The target is an ArsR family transcriptional regulator from Pseudomonadota: MMDMLSEEAVRMKERVEEASAFLKSLANPDRLLVACALVDGERSVRELEDLLGIRQPGLSQQLGALREAGLVVARKAGKQVFYRLADPRVETFITTMHALFCAPQAGRGGDGDGH

The starting binder is a nanobody (VHH), numbered sequentially along its chain: QVQLQESGGGLVQAGGSLTLSCAVSGLTDNLQAIGWFRQAPGKEREFVAAINLSDGITYYTDSVKGRFTISRDNAKNTVFLQMNSLKPEDTAVYYCAASLIKFVDPNIEVEDFDYWGQGTQVTVSS

In silico complex, binder last:
């Protein structure tokens, strides 16, 4: 058990570090809202600002953080910058988070309701 | 951190050619574009050329079109600026820069770039 763990633990540690970095990049309410808004497609900075009510320069700072983490990509057309999700795991993550926090709270109000 | 190192600058006669190189190193995975800017004495830094890393599409400022070519060596993570038919007006410090933004037209500005090299002098004599 410990010998197998030492070899597989090295590979698992790398995966956990990657997953941790991914989670840290999204552990901000404004960044989560931006990611949610981009699930359905590309949006301009102005569209994101209008949709989410996040003021500048805060929105640009959060978009920059997502961009630097590789979770979104930006393209510039004229003076407008457009963003879309770049990492397919973000859509899966957002969908999962929606299921966890927006689903009915089964079993939480009762003792012995394992699940 | 991204590091950019220019080389290849120098003195050349009008009509001559130079090739500038930009070696890109460090945490480069999220870079979207590499470009060249230049700054002549007493002027602001201006866009010269850029290449998107994902699709290889290139953009040029109007004054260098047909004379300058930006290209990339994917194996060595190096971007080149081939400068032909040089004019005294091309005299400037040339900067390599890297961006986290992909470009779709030549409306490319200094503020769009996140990382900068130290610059290399190009002097074109009459």
């Amino acid at each position: 058990m410990m010998d197998m763990l030492s070899e597989e633990a090295v590979r698992m540690k790398e995966r956990v570090e990657e997953a941790s970095a991914f989670l840290k990049s999204l552990a901000n309410p404004d960044r989560l809202l931006v990611a949610c808004a981009l699930v359905d497609g590309e949006r301009s900075v102005r569209e994101l600002e209008d949709l989410l009510g996040i003021r500048q320069p805060g929105l640009s700072q959060q978009l920059g953080a997502l961009r630097e983490a590789g979770l979104v990509v930006a393209r510039k057309a004229g003076k407008q910058v457009f963003y879309r999700l770049a990492d397919p795991r973000v859509e899966t993550f957002i969908t999962t988070m929606h299921a966890l926090f927006c689903a009915p709270q089964a079993g939480r109000g009762g003792d012995g309701d394992g699940h | 951190q991204v590091q950019l190192q220019e080389s290849g600058g120098g003195l050349v006669q009008a009509g001559g050619s130079l090739t500038l190189s930009c070696a890109v190193s460090g945490l480069t995975d999220n870079l979207q574009a590499i470009g060249w800017f230049r700054q002549a004495p007493g002027k602001e830094r201006e866009f010269v050329a850029a290449i998107n890393l994902s699709d290889g599409i290139t953009y040029y400022t109007d004054s260098v079109k047909g004379r300058f070519t930006i290209s990339r060596d994917n194996a060595k993570n190096t971007v080149f600026l081939q400068m032909n038919s040089l004019k005294p007006e091309d005299t400037a410090v040339y900067y390599c820069a890297a961006s986290l933004i992909k470009f779709v037209d030549p409306n490319i500005e200094v503020e769009d770039f996140d990382y900068w090299g130290q610059g290399t002098q190009v002097t074109v004599s009459s």

The site runs from target Arg67 to Lys79, through a helix end, a strand and a loop. Binder Lys102 and Val104, in CDR3, pair their backbones with the strand at target Ala74 and Lys76, while CDR1 reaches the helix. All structures are model-generated, and effects on binding are predicted by scoring them, not measured. Each variant is made from the best design so far, called the parent sequence.

The variant I101F, D105I is inferior by the score. In the parent, binder Ile101 lies against target Ala74, Arg75 and Lys76, while binder Asp105 touches target Ala77 and hydrogen-bonds to the Gly78 backbone. The variant cannot be placed reliably, so crowding by the ring and loss of a polar contact are only possible causes.

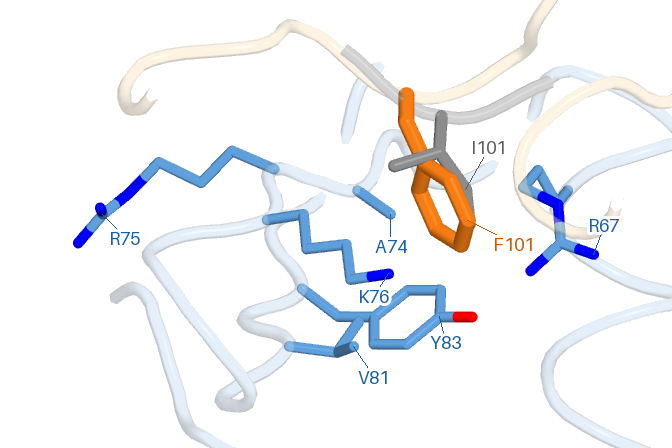
I101F is shown by target Arg67 and Ala74 to Lys76, with the old side chain gray, the new one orange and target residues blue. Throughout, dashed lines are the polar contacts of just the one model drawn; the discussion ignores those that don't recur across predictions.

Combining K102Y, N107D and D112S also gives an inferior score. Binder Asp112 normally forms a salt bridge with target Lys76, and binder Asn107 hydrogen-bonds to the backbone of target Gly78. Serine lacks the charge and aspartate lacks the amide donor. Either loss, or the new tyrosine, could matter, but no dependable complex emerges.

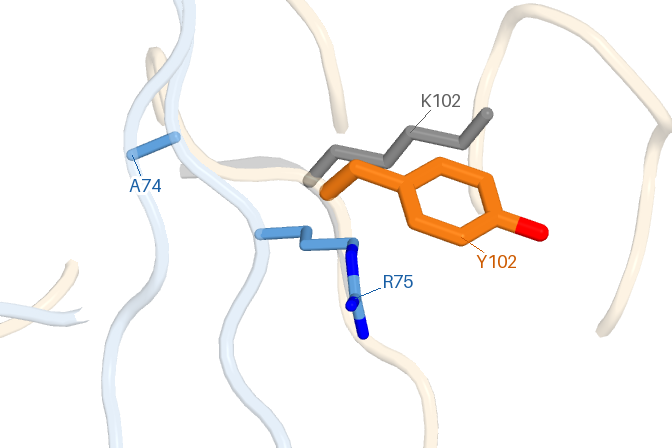
K102Y is shown beside target Ala74 and Arg75.

With L100V and Y115E, the design is inferior to the parent sequence. Binder Leu100 rests on target Arg67 and Glu68, and binder Tyr115 hydrogen-bonds to that glutamate. The new arrangement is uncertain, although valine has less reach and Glu115 could face a like charge.

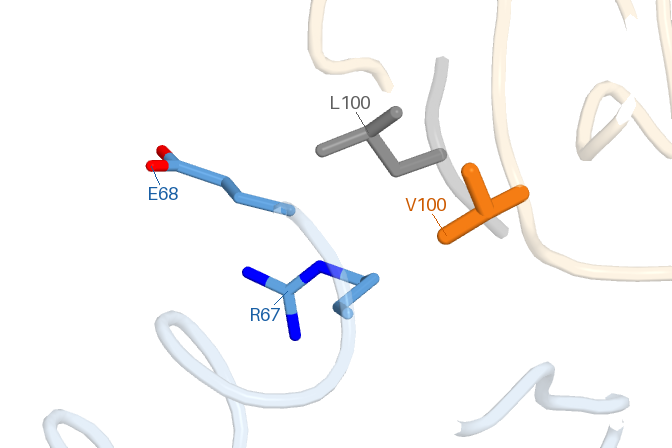
L100V appears with target Arg67 and Glu68.

The pair D112A, Y115F scores as inferior. It removes the carboxylate that pairs with target Lys76 and the hydroxyl that bonds to target Glu68. These polar groups plausibly help orient the nanobody, which now has no well-defined position.

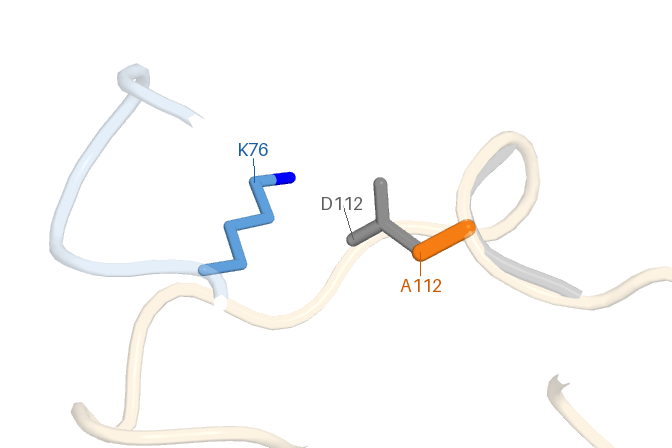
D112A is overlaid on the parent's pose near target Lys76.

I101F together with N107G is inferior by the score. Glycine removes the binder side chain next to target Gly78, and the modelled placement is again unreliable. Both variants containing Phe101 fare poorly, which suggests a poor fit without isolating it.

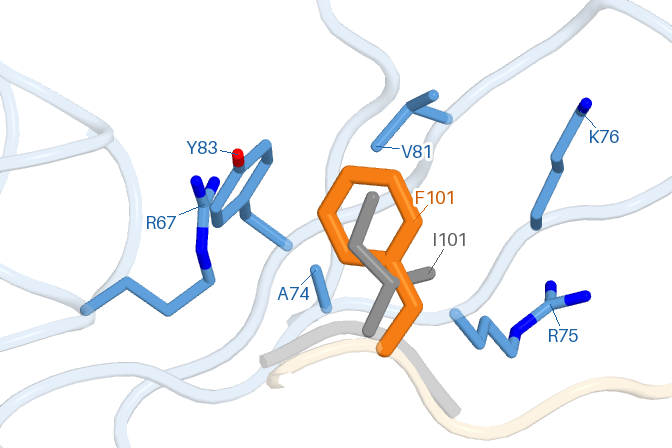
I101F is drawn among target Arg67, Ala74 to Lys76, Val81 and Tyr83.

The triple replacement D105A, N107Q, D112W is inferior as well. It alters both binder side chains that bond to target Gly78 and puts a bulky, neutral indole in place of an acidic partner of target Lys76. Without a trustworthy structure, these effects cannot be separated.

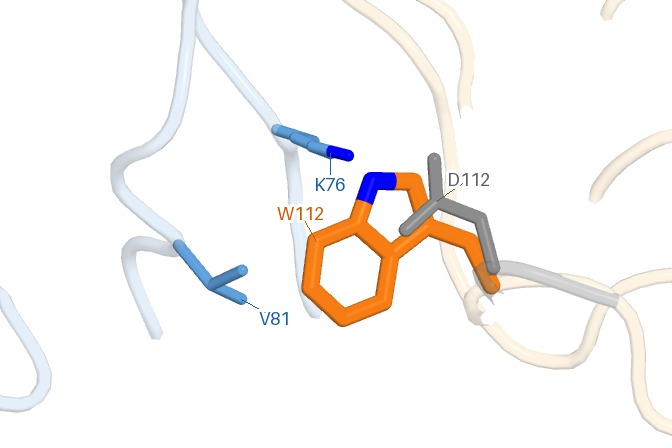
D112W is superimposed on the parent's pose by target Lys76 and Val81.

N30H with K102W is about equivalent by the score, so the starting design remains the parent. Binder His30 keeps the hydrogen bond to the target Glu68 backbone and adds contact with Gly70. Binder Trp102, like lysine, pairs with target Ala74 and Lys76 and leans on Arg75. That pairing uses main-chain atoms, which may explain why so different a side chain is tolerated.

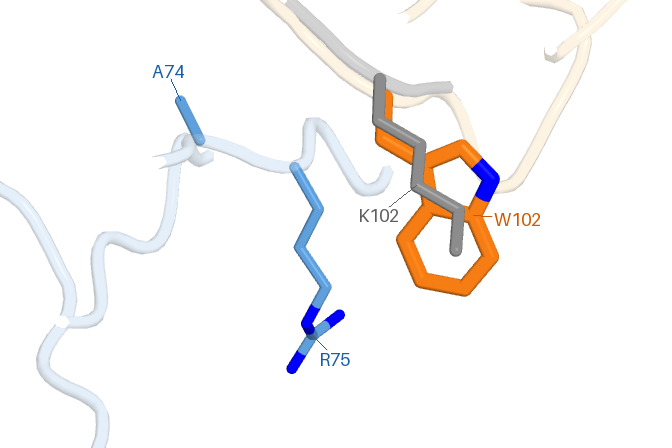
K102W is shown next to target Ala74 and Arg75.

The variant L100I, E109Q proves inferior by the score. Binder Glu109 forms salt bridges with target Lys76 and Lys79, which a neutral amide cannot reproduce, and isoleucine moves the branch point of the side chain lying on the target helix. Either may contribute, since the variant's contacts remain unresolved.

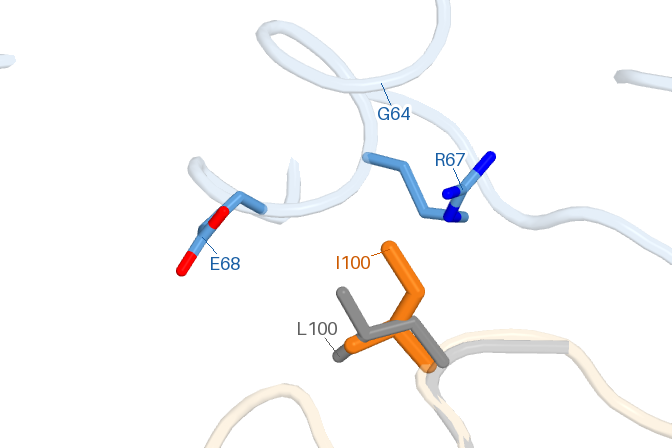
L100I is laid onto the parent's pose beside target Gly64, Arg67 and Glu68.

L100V, I101T and E109D jointly yield an inferior score. All three binder side chains become smaller, and position 101 becomes polar. The charge at 109 survives, so reach and hydrophobic coverage may be what is missing, though the model settles on no convincing arrangement.

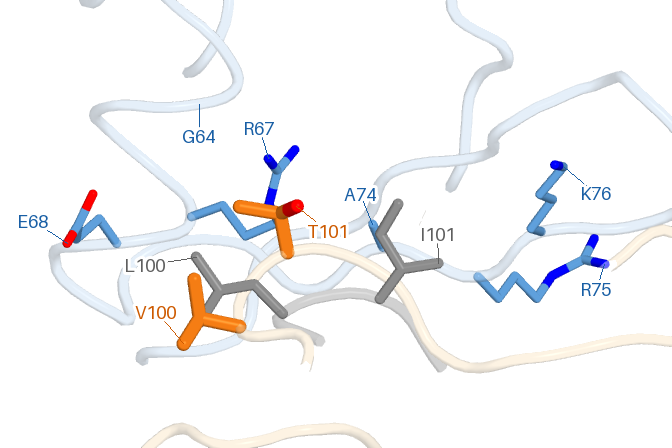
I101T and L100V are overlaid on the parent's pose near target Arg67, Glu68 and Ala74 to Lys76.

The CDR1 variant T28I, N30R is superior by the score and becomes the parent sequence. Binder Arg30 keeps the bond to the target Glu68 backbone and also reaches Gly70, while binder Ile28, like threonine before it, makes no persistent contact. A long, positive donor suits the exposed carbonyls at a helix end, but histidine made the same contacts in a variant that gained nothing, and neither replacement is tested alone. CDR3 also adjusts: binder Ile101 gains contact with target Arg67, while binder Val104 loses its packing on target Arg75 and Ala77.

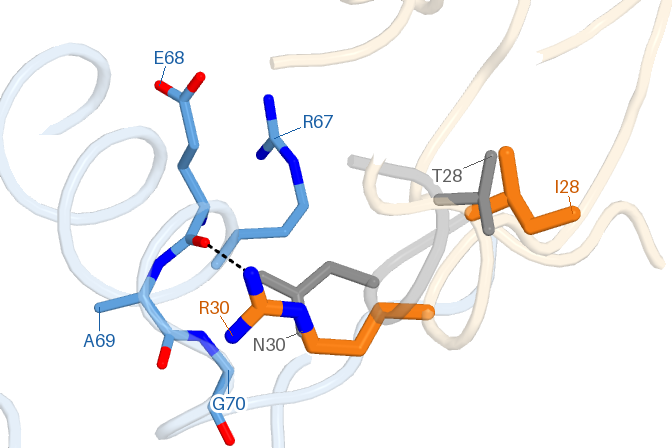
N30R and T28I are shown with target Arg67 to Gly70.

Adding N52V and K102Y gives a superior score, and both are carried forward. Binder position 52, in CDR2, has no lasting target contact in either form, and Tyr102 preserves the strand pairing and the contact with target Arg75. Nearby, binder Val104 and Asp105 regain contact with target Ala77, though some backbone hydrogen bonds are lost. The contacts do not clearly explain the gain. They do show that tyrosine can fit, which casts suspicion on N107D and D112S in the earlier combination.

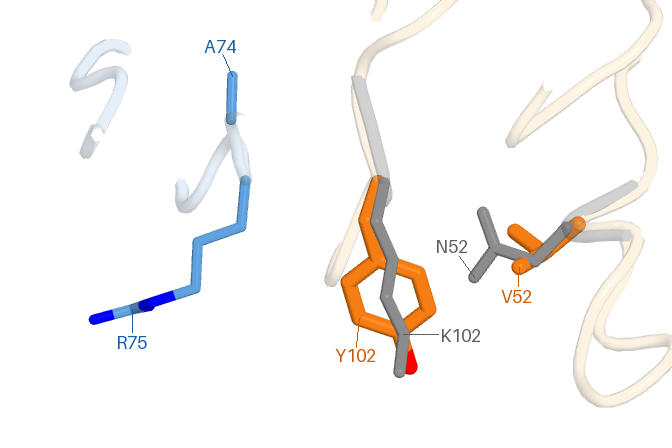
K102Y and N52V are pictured with target Ala74 and Arg75.

The variant Y102M, D114Y is far inferior by the score. Methionine retains the contacts of binder position 102. In the parent, binder Asp114 forms a salt bridge with target Arg67, despite lying near the like-charged Glu68, and tyrosine substitutes a hydrogen bond and packing against the arginine. Losing the ion pair is a plausible cost, although removal of the ring at 102 may share the responsibility.

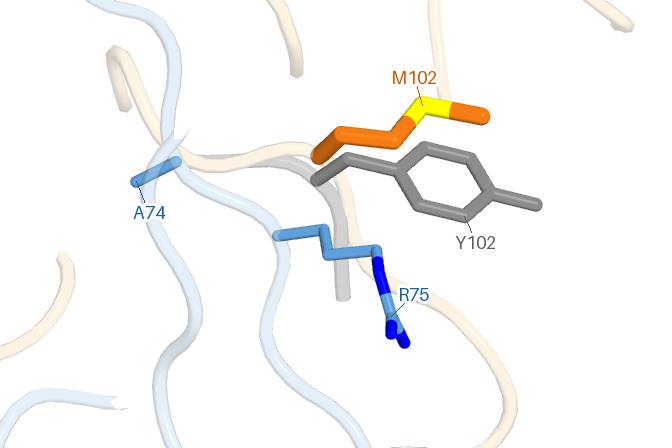
Y102M is drawn beside target Ala74 and Arg75.

R30K, L100A and E109K together are markedly inferior by the score. Alanine removes most of the binder side chain covering target Arg67 and Glu68, and Lys109 offers a positive charge where glutamate paired with target Lys76. Binder Lys30 stays positive but lacks the branched donor group of arginine. Repulsion and lost packing are reasonable inferences, with no credible pose to confirm them.

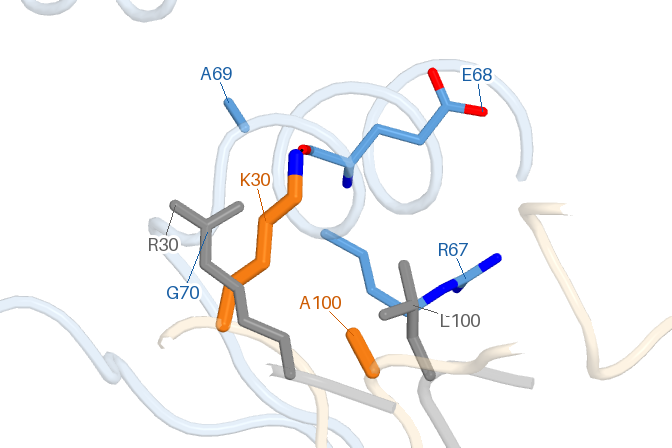
R30K and L100A appear alongside target Arg67 to Gly70.

By the score, I101V with E109Q is far inferior. Binder Val101 still lies along the target strand but no longer reaches Arg67, and binder Gln109 only grazes target Lys76 where there was a salt bridge. Two conservative replacements thus carry a large joint cost. E109Q has now appeared in two inferior variants, which is consistent with a need for the charge.

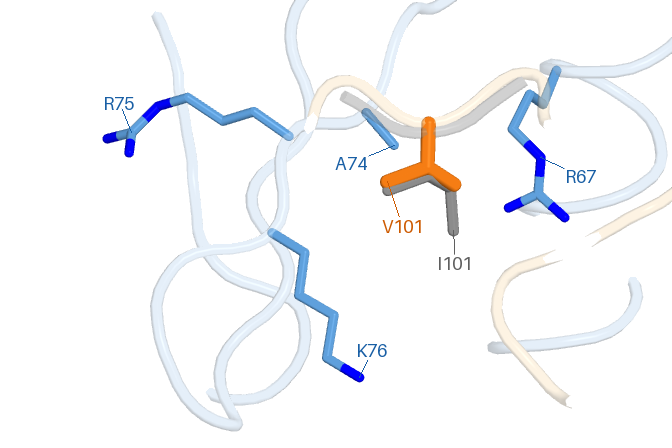
I101V is shown with target Arg67 and Ala74 to Lys76.

The pair D29S, V110P scores about level with the parent sequence and is not retained. Neither binder position engages the target steadily before or after replacement, which fits the lack of change.

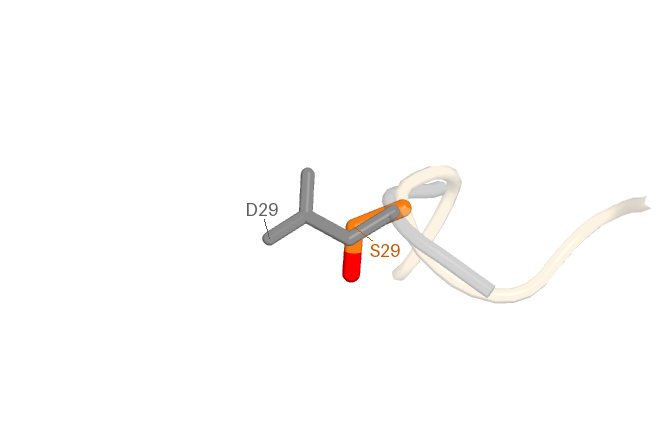
D29S is shown with no target residue near enough to draw.

The variant Q32E, F103L, P106G is superior by the score and is adopted. Binder positions 32 and 106 make no sustained target contact, and Leu103 merely brushes target Lys76, against which phenylalanine was packed. Binder Asn107 gains a backbone hydrogen bond to that lysine. Glycine and the smaller leucine may let CDR3 settle differently, but this bond also appeared in the far inferior Y102M, D114Y variant, so it is an incomplete explanation.

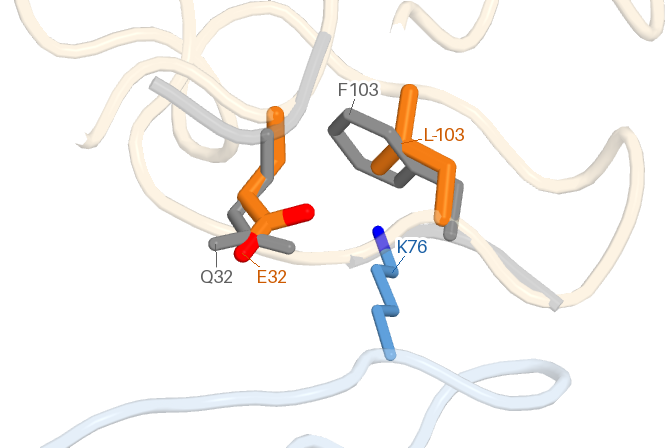
F103L and Q32E are shown with target Lys76.

This design is the best overall and is far superior to the start by the score, with moderate confidence in its predicted interface. It carries T28I, N30R, Q32E, N52V, K102Y, F103L and P106G: QVQLQESGGGLVQAGGSLTLSCAVSGLIDRLEAIGWFRQAPGKEREFVAAIVLSDGITYYTDSVKGRFTISRDNAKNTVFLQMNSLKPEDTAVYYCAASLIYLVDGNIEVEDFDYWGQGTQVTVSS

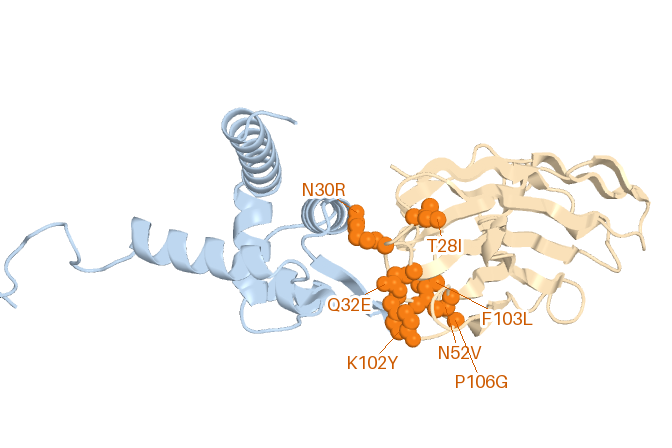
The whole final complex shows the target in pale blue, the binder in pale orange and side chains that differ from the start as orange spheres.

For this target, the predictions favor a CDR3 that pairs with the exposed strand through the backbones of binder positions 102 and 104. Position 102 accommodates lysine or a large aromatic side chain, with tyrosine in the best design. Beside it, they favor the aliphatic size and shape of Leu100 and Ile101, which cover the target helix and strand. They also favor acids facing the basic residues, with binder Glu109 and Asp112 at target Lys76 and binder Asp114 at target Arg67. At the edges, polar binder Asp105 and Asn107 meet the target loop around Gly78, and a donor such as binder Arg30 meets the helix backbone.

Because the replacements come in groups, these individual roles are inferences. The variants predicted to bind less well mostly shrink or reshape the aliphatic pair, or neutralize or reverse an interface acid. Every superior variant leaves those side chains intact and changes the positions around them.